Engineer: The target is a DUF951 domain-containing protein from Erysipelotrichales, possibly one domain of it: MMKMRIQVIEPQNIKECGICKAKDEWIKDVNVRGIKGIYCLKCDTLTMFNKMPSKYVYQAFKEETEKIRNTYLVKQNDKIK

The starting antibody Fv, numbered sequentially along each chain, is: VH: QVQLQESGPGLVKPSETLSLTCTVSGFSASSYNIHWVRQAPGKGLEWLGVILTSGSADYNTPFTSRLTISVDTSKNQFSLKLSSVTAADTAVYYCARLHDLFSDHWGQGTLVTVSS VL: EIVLTQSPDFQSVTPKEKVTITCRASQSVGQVLHWYQQKPDQSPKLLIKHATTLESGIPSRFSGSGSGTDFTLTINSLEAEDAATYYCQQVFDEPLTFGQGTKLEIK

The two are predicted to dock like this:
């Protein structure tokens, strides 16, 4: 949970998580500082293209995916009375 | 107000150790990566290394055997030590804060001259 | 190591003219590329962050463009105080590298 999983693939359009097969609202396109990735909210997996991110790129993506996850958690909490 | 200020001796003898301090204010030394950059007279900027918020340091390849970067978070101070100096190490030395992958604040720089 | 190559190394420019400086990276850095201005005897000053974003307090005559490997800094109407050396920097991967610099002088 503390560490986000990284998957690296060749560039392609994906519509499902390659790890847990989640689709639709679980799959978030992310573009951080001109670098594309796809985040699976269900299993906390970031899919990157071509190569592993450096420590700097990883940290930038982690900050963005944490914002996405926190937004999801807030929405889930608002559904509970 | 975010500030960084380098300090140390302006003159160092060949073969000795160059030792500099970067004192920071307006933020905690434990919260940001700090990197060191130097500039030989009339030359461009050369990255020396970084100290990460974890306390780990990474060094540029030519300096891995001679350079130590450290932090004392209780004093809000970073240190640079470069051993076995020669005239080629004469430069202005800067510390700078990395924020969101860019250097938003730089110290004023300190000139270190290596001479007999 | 990611090498940044600036062009030109030096340019003498008339006030009010448009100036274009390029930076080419040896491999893609996304938009993790920044531009600094350095005047004589001063520390570098951030102008453009993340390739295109103007830093607060920087005049709007400065702009940046590019992504990947090819980047441009533009000064759209040069002022006398813009005489300086300009550096690009990538923070995509270690070692963090700078371009060799572009010196602008006023004719």
């Amino acid at each position: 949970m503390m560490k986000m999983r990284i998957q690296v693939i060749e560039p392609q359009n994906i519509k499902e998580c390659g790890i847990c097969k989640a689709k639709d609202e679980w799959i978030k396109d992310v573009n951080v500082r001109g670098i594309k990735g796809i985040y699976c909210l269900k299993c906390d997996t970031l899919t990157m293209f071509n190569k592993m991110p450096s420590k700097y790129v990883y940290q930038a993506f982690k900050e963005e995916t944490e914002k996405i996850r926190n937004t999801y958690l807030v929405k889930q909490n608002d559904k509970i009375k | 107000q975010v500030q960084l200020q380098e300090s140390g001796p302006g003159l160092v003898k060949p073969s000795e150790t160059l030792s500099l301090t970067c004192t920071v204010s307006g933020f905690s030394a434990s919260s940001y990566n700090i990197h060191w950059v130097r500039q030989a007279p009339g030359k461009g900027l050369e990255w020396l290394g970084v100290i990460l918020t974890s306390g780990s340091a990474d060094y540029n390849t030519p300096f891995t055997s001679r350079l130590t970067i450290s932090v004392d978070t209780s004093k809000n101070q970073f240190s640079l030590k470069l051993s076995s100096v020669t005239a080629a190490d004469t430069a202005v030395y800067y510390c700078a804060r990395l924020h969101d992958l860019f250097s938003d604040h730089w110290g004023q720089g300190t000139l270190v001259t290596v001479s007999s | 190591e990611i090498v940044l190559t600036q062009s030109p190394d030096f340019q003498s420019v008339t006030p009010k003219e448009k100036v274009t400086i390029t930076c080419r990276a040896s491999q893609s850095v996304g938009q993790v590329l920044h531009w600094y201005q350095q005047k004589p005897d001063q520390s570098p000053k951030l102008l453009i962050k993340h390739a295109t974003t103007l830093e607060s307090g920087i005049p709007s005559r400065f702009s940046g463009s590019g992504s990947g490997t090819d980047f441009t800094l533009t000064i759209n109407s040069l002022e006398a105080e813009d005489a300086a050396t300009y550096y690009c920097q990538q923070v995509f991967d270690e070692p963090l590298t700078f371009g060799q610099g572009t010196k602008l002088e006023i004719k």

How does it sit?

Analyst: The structures are computed, so every binding effect is a prediction rather than a measurement. Heavy L101 and light V91, E94 and L96 surround target Y56, on a helix. Heavy D58 and light E94 form salt bridges with neighbouring target K55. Target R33, in a loop, pairs with heavy D100 and rests against light Q31, V32 and H50. Light F92 lies against target I35, K51 and V57.

Engineer: Light G30Y: keep or toss?

Analyst: Toss; predicted binding worsens. This CDR-L1 glycine grazes target R33, G34 and I35. The tyrosine variant cannot be placed reliably, so contacts offer no explanation.

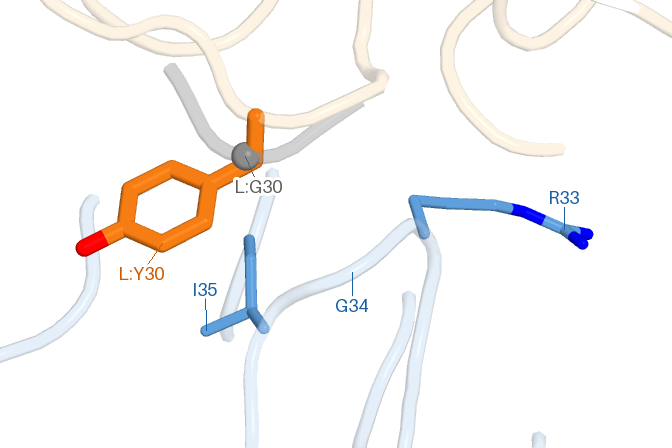
Light G30Y near target R33, G34 and I35, with the old side chain gray, the new one orange and target residues blue. Each close-up shows one of several predicted models, with close polar atoms joined by dashes; the text follows the consensus of the predictions, so the two can differ.

Engineer: True or false: heavy L52A/light F92Q changes binding very little.

Analyst: False; predicted binding deteriorates sharply. Heavy L52 in CDR-H2 only brushes target K55 and Y56, while light F92 in CDR-L3 packs broadly. Losing that ring may be costly, but the changes come together and the new pose is uncertain.

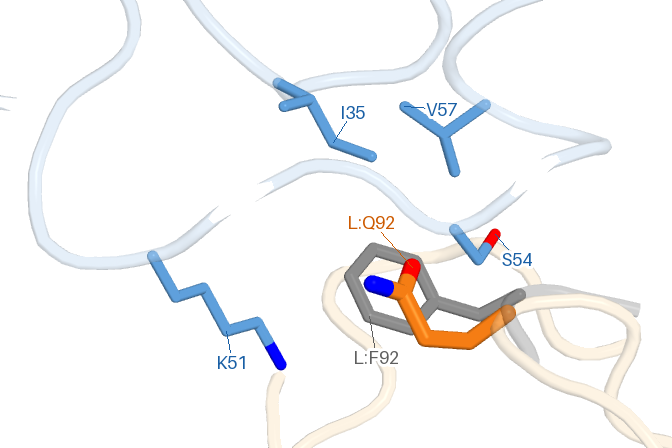
Light F92Q with target I35, K51, S54 and V57.

Engineer: Characterise the effect of heavy V50S.

Analyst: Favourable: modelled binding improves, making this the running best. The CDR-H2 valine hardly reaches target Y56, whereas serine sits against it and hydrogen-bonds to it, suggesting that a small hydroxyl suits the tyrosine's polar tip. Heavy N33 and T53 also gain hydrogen bonds to target Q59.

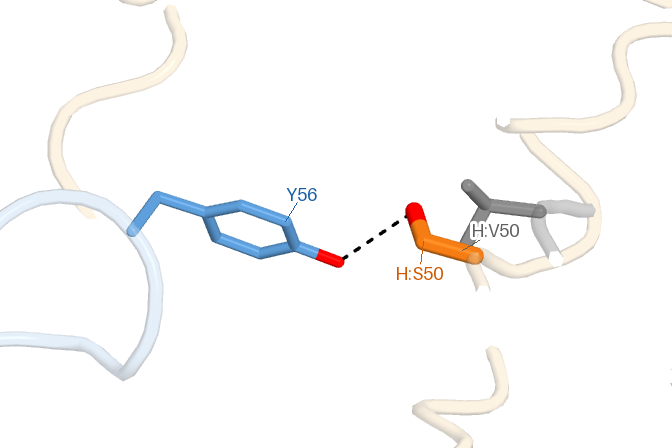
Heavy V50S with target Y56.

Engineer: Sort light D93H: stronger binder, weaker binder, or no change?

Analyst: Weaker, as predicted. In the running best, this CDR-L3 aspartate forms a salt bridge with target K51. Histidine touches the lysine but lacks the negative charge.

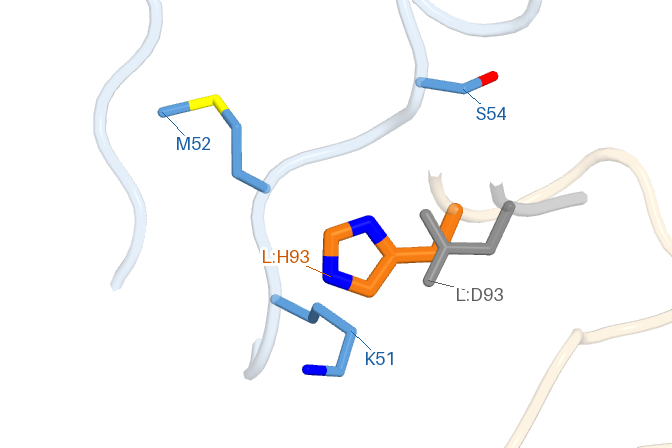
Light D93H with target K51, M52 and S54.

Engineer: Keep or toss heavy N33S/light D93R?

Analyst: Toss; computed binding worsens. Arginine puts a positive charge beside target K51, replacing the salt bridge. Serine in CDR-H1 loses the hydrogen bond to target Q59, as does heavy T53. Either change could be responsible.

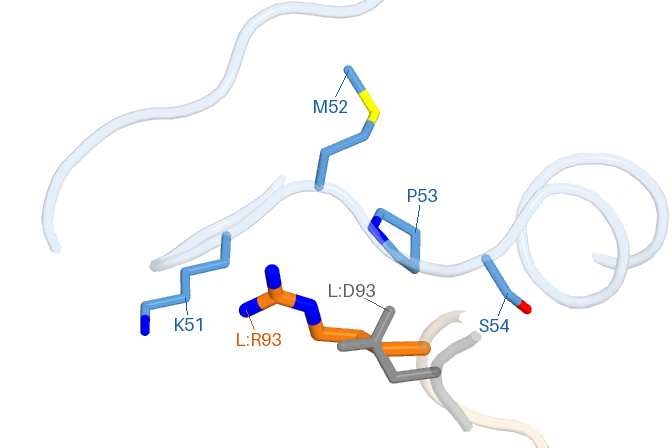
Light D93R with target K51, M52, P53 and S54.

Engineer: True or false: heavy D100Q/light H50Q makes little difference.

Analyst: False; predicted binding deteriorates. Glutamine in CDR-L2 preserves histidine's contacts with target R33. In CDR-H3, glutamine trades the R33 salt bridge for hydrogen bonds to target R33 and E63, and light Q31 loses its backbone bond to R33. The arginine probably prefers a charged partner.

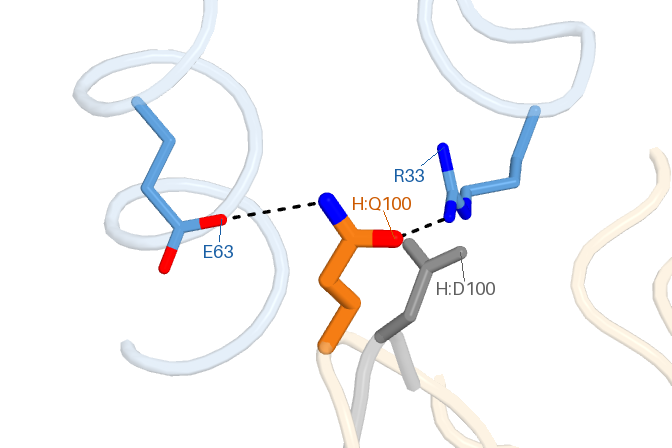
Heavy D100Q with target R33 and E63.

Engineer: What is the effect of light G30D/D93S?

Analyst: Unfavourable: modelled binding suffers. The new aspartate merely skims target I35, and serine gives up the salt bridge to target K51. Light Q31 and H50 also lose hydrogen bonds to target R33, with little apparent compensation.

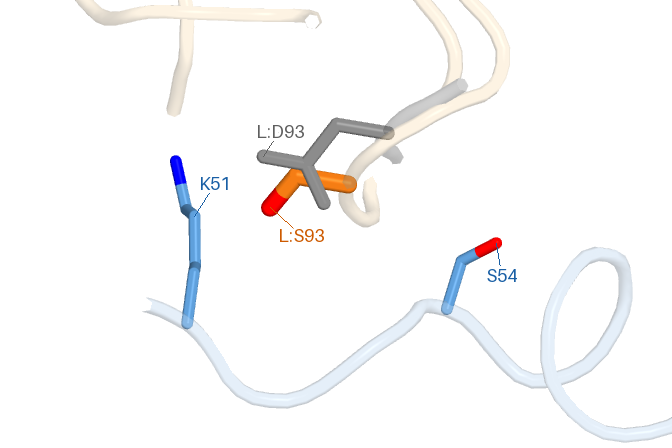
Light D93S with target K51 and S54.

Engineer: Heavy S50P/D100K: stronger, weaker or unchanged?

Analyst: Predicted weaker. Proline has no hydroxyl to bond with target Y56, and heavy D58 loses its bond there too. Lysine abandons target R33 for a salt bridge with target E63, which seemingly cannot offset the combined losses.

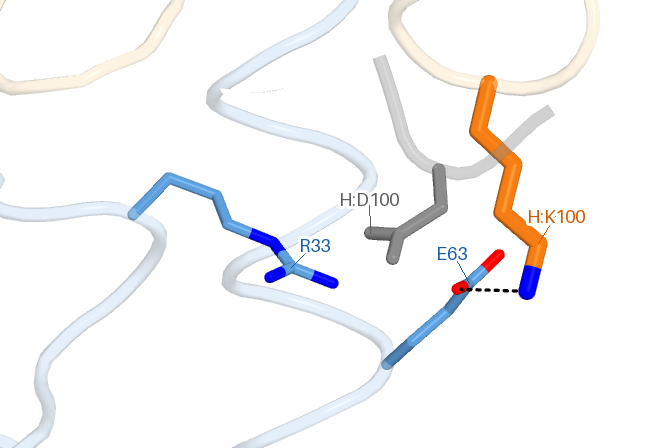
Heavy D100K with target R33 and E63.

Engineer: Light D93W: keep or toss?

Analyst: Toss; binding is expected to worsen. Tryptophan lies against target K51 and P53, while light F92 shifts from K51 to P53. The added bulk apparently does not repay the lost salt bridge.

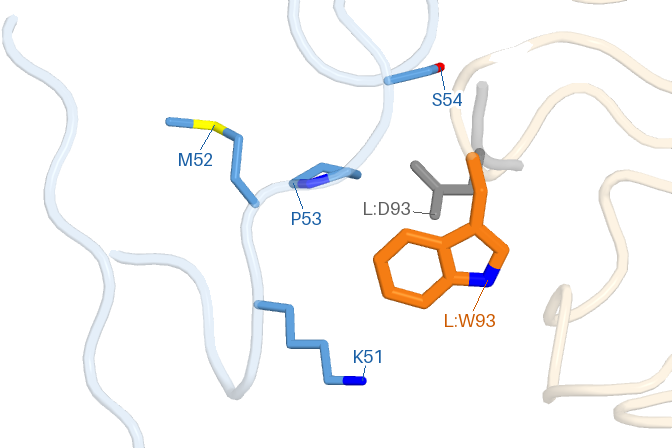
Light D93W with target K51, M52, P53 and S54.

Engineer: True or false: heavy S50N/light H50I leaves binding much the same.

Analyst: False; computed binding falls steeply. The serine hydrogen-bonds to target Y56 and the histidine to target R33. Asparagine may be too large, and isoleucine's side chain cannot hydrogen-bond, but without a trustworthy pose this is conjecture.

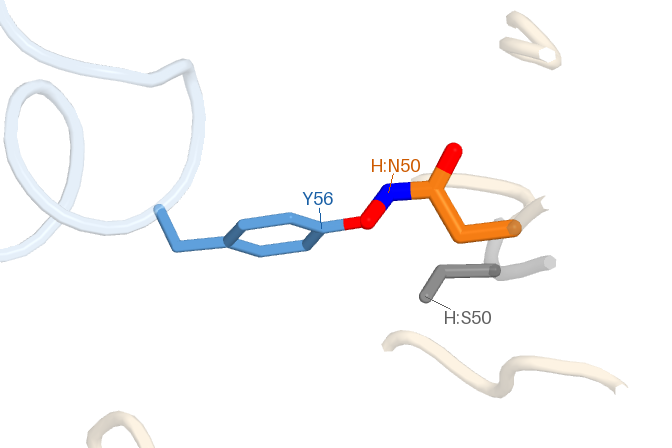
Heavy S50N with target Y56.

Engineer: Characterise heavy D58T.

Analyst: Unfavourable: predicted binding suffers. Threonine in CDR-H2 still touches target K55 but loses aspartate's salt bridge to it and hydrogen bond to target Y56. Although light E94 picks up a bond to Y56, a carboxylate serving both residues seems better.

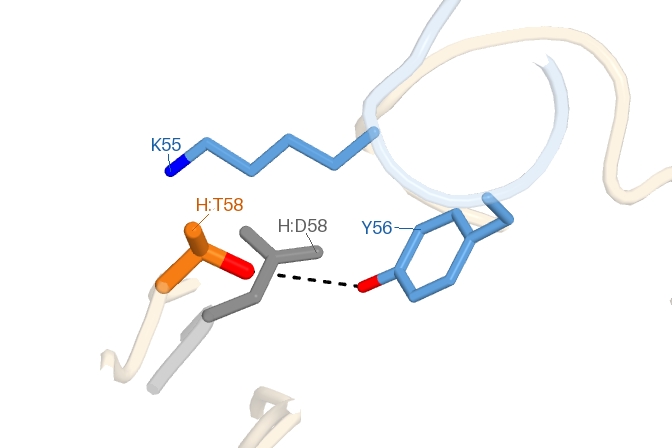
Heavy D58T with target K55 and Y56.

Engineer: Which bin for heavy L52I/L101G: stronger, weaker or unchanged?

Analyst: Weaker, in the prediction. Isoleucine keeps leucine's contact with target K55 but not Y56. Glycine removes the CDR-H3 side chain resting on target Y56 and A60. Together they probably leave the tyrosine less enclosed.

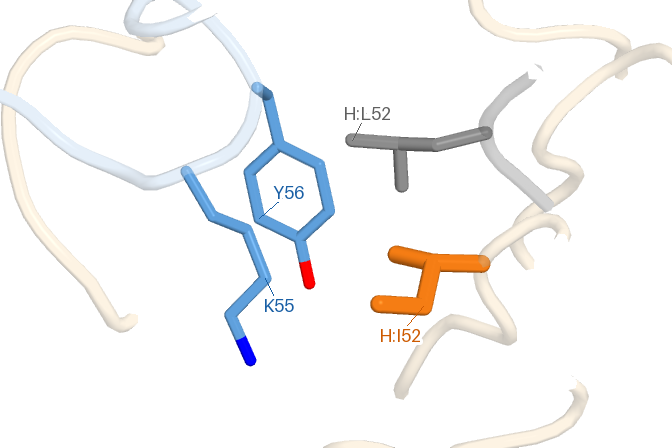
Heavy L52I with target K55 and Y56.

Engineer: Keep or toss light G30Y/D93G?

Analyst: Keep; predicted binding improves, and both join heavy V50S in the running best. Where glycine only grazed target R33, tyrosine covers target G34 and I35 and hydrogen-bonds to target N50. Light G93 surrenders the bridge to target K51, so that bridge is dispensable here. Glycine may let CDR-L3 accommodate the tyrosine, but the earlier G30Y variant also lacked heavy S50, so the credit stays unresolved.

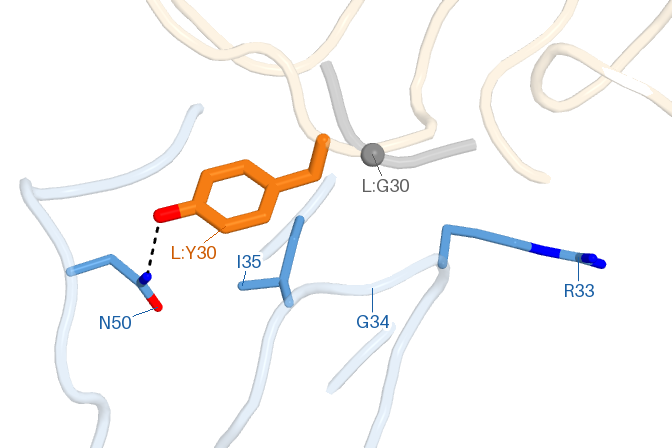
Light G30Y with target R33, G34, I35 and N50.

Engineer: True or false: heavy F102P matters very little.

Analyst: False; modelled binding deteriorates greatly. Neither residue contacts the target steadily, so proline may act by reshaping CDR-H3. Heavy H35 and W47 gain contact with target Y56, but heavy L101 leaves target V57, and hydrogen bonds from heavy T53 to target Q59 and light F92 to target S54 disappear.

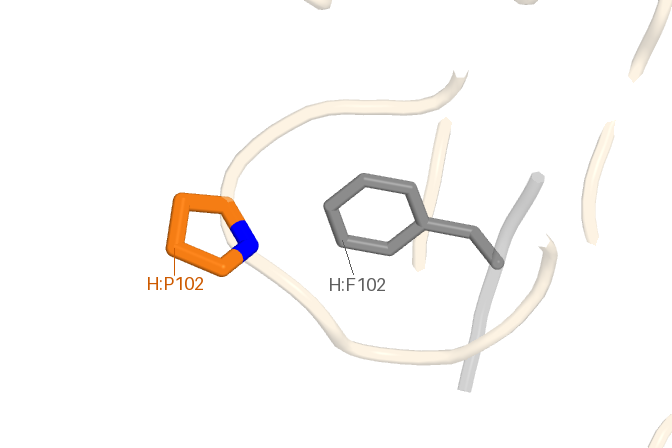
Heavy F102P, with the old binder laid onto the new pose and no target residue close enough to draw.

Engineer: How does heavy S50V affect binding?

Analyst: Very unfavourably: predicted binding suffers badly. Valine touches target Y56 but cannot hydrogen-bond to it, and heavy T53 loses its bond to target Q59. This reversal supports a role for the serine hydroxyl.

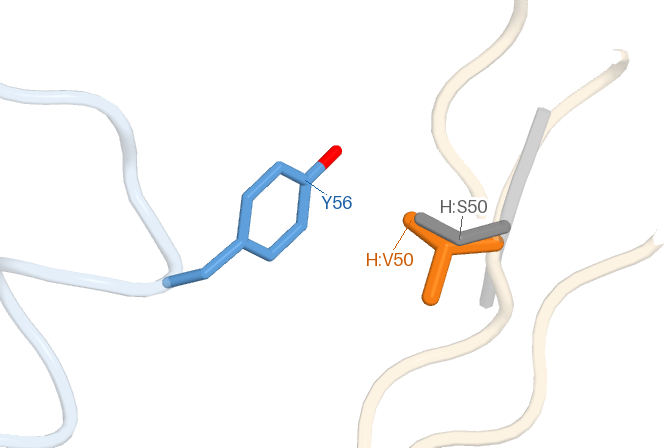
Heavy S50V with target Y56.

Engineer: Sort light Q27Y: stronger, weaker or no change?

Analyst: No appreciable change is predicted, so the running best keeps glutamine. Its hydrogen bond from CDR-L1 to target K51 gives way to a glancing tyrosine contact, suggesting that the bond contributes little.

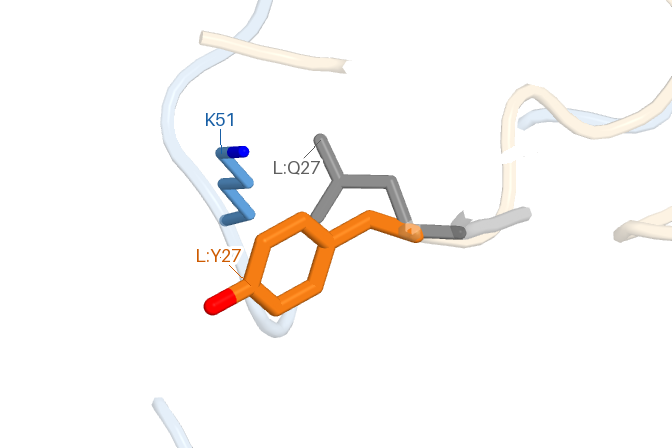
Light Q27Y with target K51.

Engineer: Heavy N33L/light F92G: keep or toss?

Analyst: Toss; computed binding is far worse. Leucine exchanges a hydrogen bond to target Q59 for contact with target Y56. Glycine retains the backbone pairing with target S54 but loses the ring's packing against target I35 and P53. Both variants lacking light F92 fare badly, though neither isolates it.

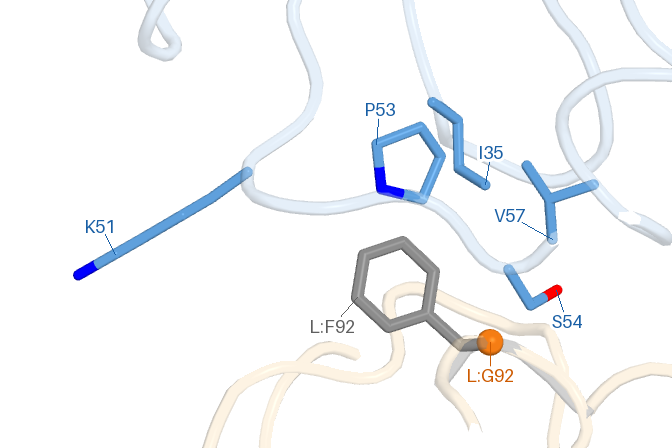
Light F92G with target I35, K51, P53, S54 and V57.

Engineer: True or false: heavy F102P/S103F changes binding very little.

Analyst: False; predicted binding improves, and this becomes the running best. Neither CDR-H3 position holds a steady target contact, before or after. Heavy H35 and W47 close against target Y56, while heavy N33 and T53 release target Q59. Proline alone brings those same gains, so contacts do not explain the result. Perhaps the new phenylalanine restores internal support lost with the old one.

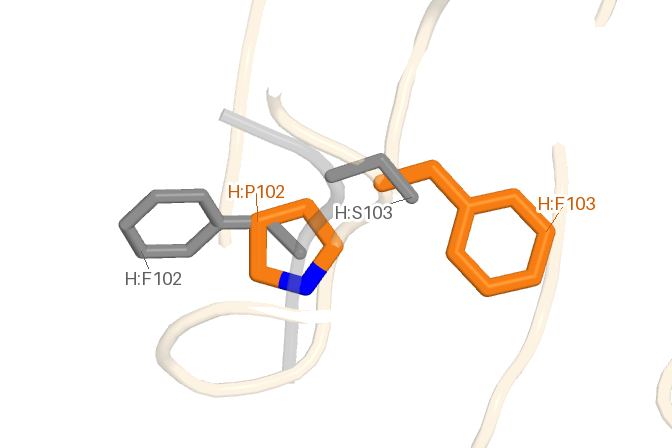
Heavy F102P/S103F, with no target residue close enough to draw.

Engineer: Which design is best overall?

Analyst: The one carrying heavy V50S/F102P/S103F and light G30Y/D93G: VH: QVQLQESGPGLVKPSETLSLTCTVSGFSASSYNIHWVRQAPGKGLEWLGSILTSGSADYNTPFTSRLTISVDTSKNQFSLKLSSVTAADTAVYYCARLHDLPFDHWGQGTLVTVSS VL: EIVLTQSPDFQSVTPKEKVTITCRASQSVYQVLHWYQQKPDQSPKLLIKHATTLESGIPSRFSGSGSGTDFTLTINSLEAEDAATYYCQQVFGEPLTFGQGTKLEIK

It is predicted to bind far better than the start, with moderate confidence in its interface.

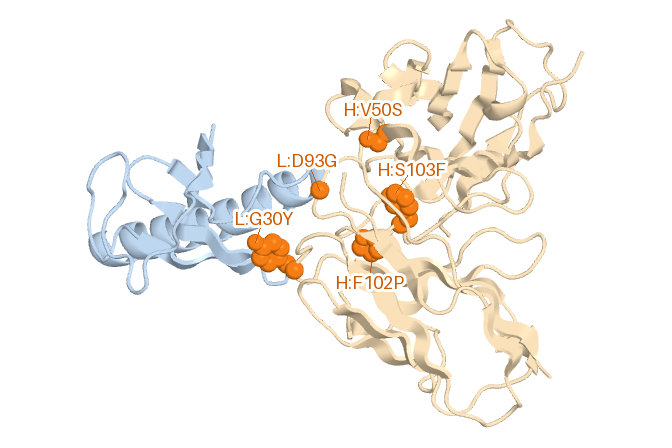
The final complex, with the target pale blue, the binder pale orange and side chains that differ from the start as orange spheres.

Engineer: What does this target want from a binder?

Analyst: The predictions favour enclosing target Y56 with heavy H35, W47, L52, L98 and L101 and light V91 and L96, plus a small hydroxyl at heavy 50. They favour acidic partners for the basic residues: heavy D58 and light E94 for target K55, and heavy D100 for target R33, helped by hydrogen bonds from light Q31 and H50. Aromatics at light 30 and 92 cover the patch around target I35 and N50.

They disfavour valine at heavy 50, removing those heavy-chain acids, and variants that strip away light F92 or heavy L101. Context matters too: light Y30 is favoured alongside light G93 and heavy S50, while every other replacement tried at light 93 belongs to a variant predicted weaker. Heavy P102 is favoured with heavy F103 and best avoided alone.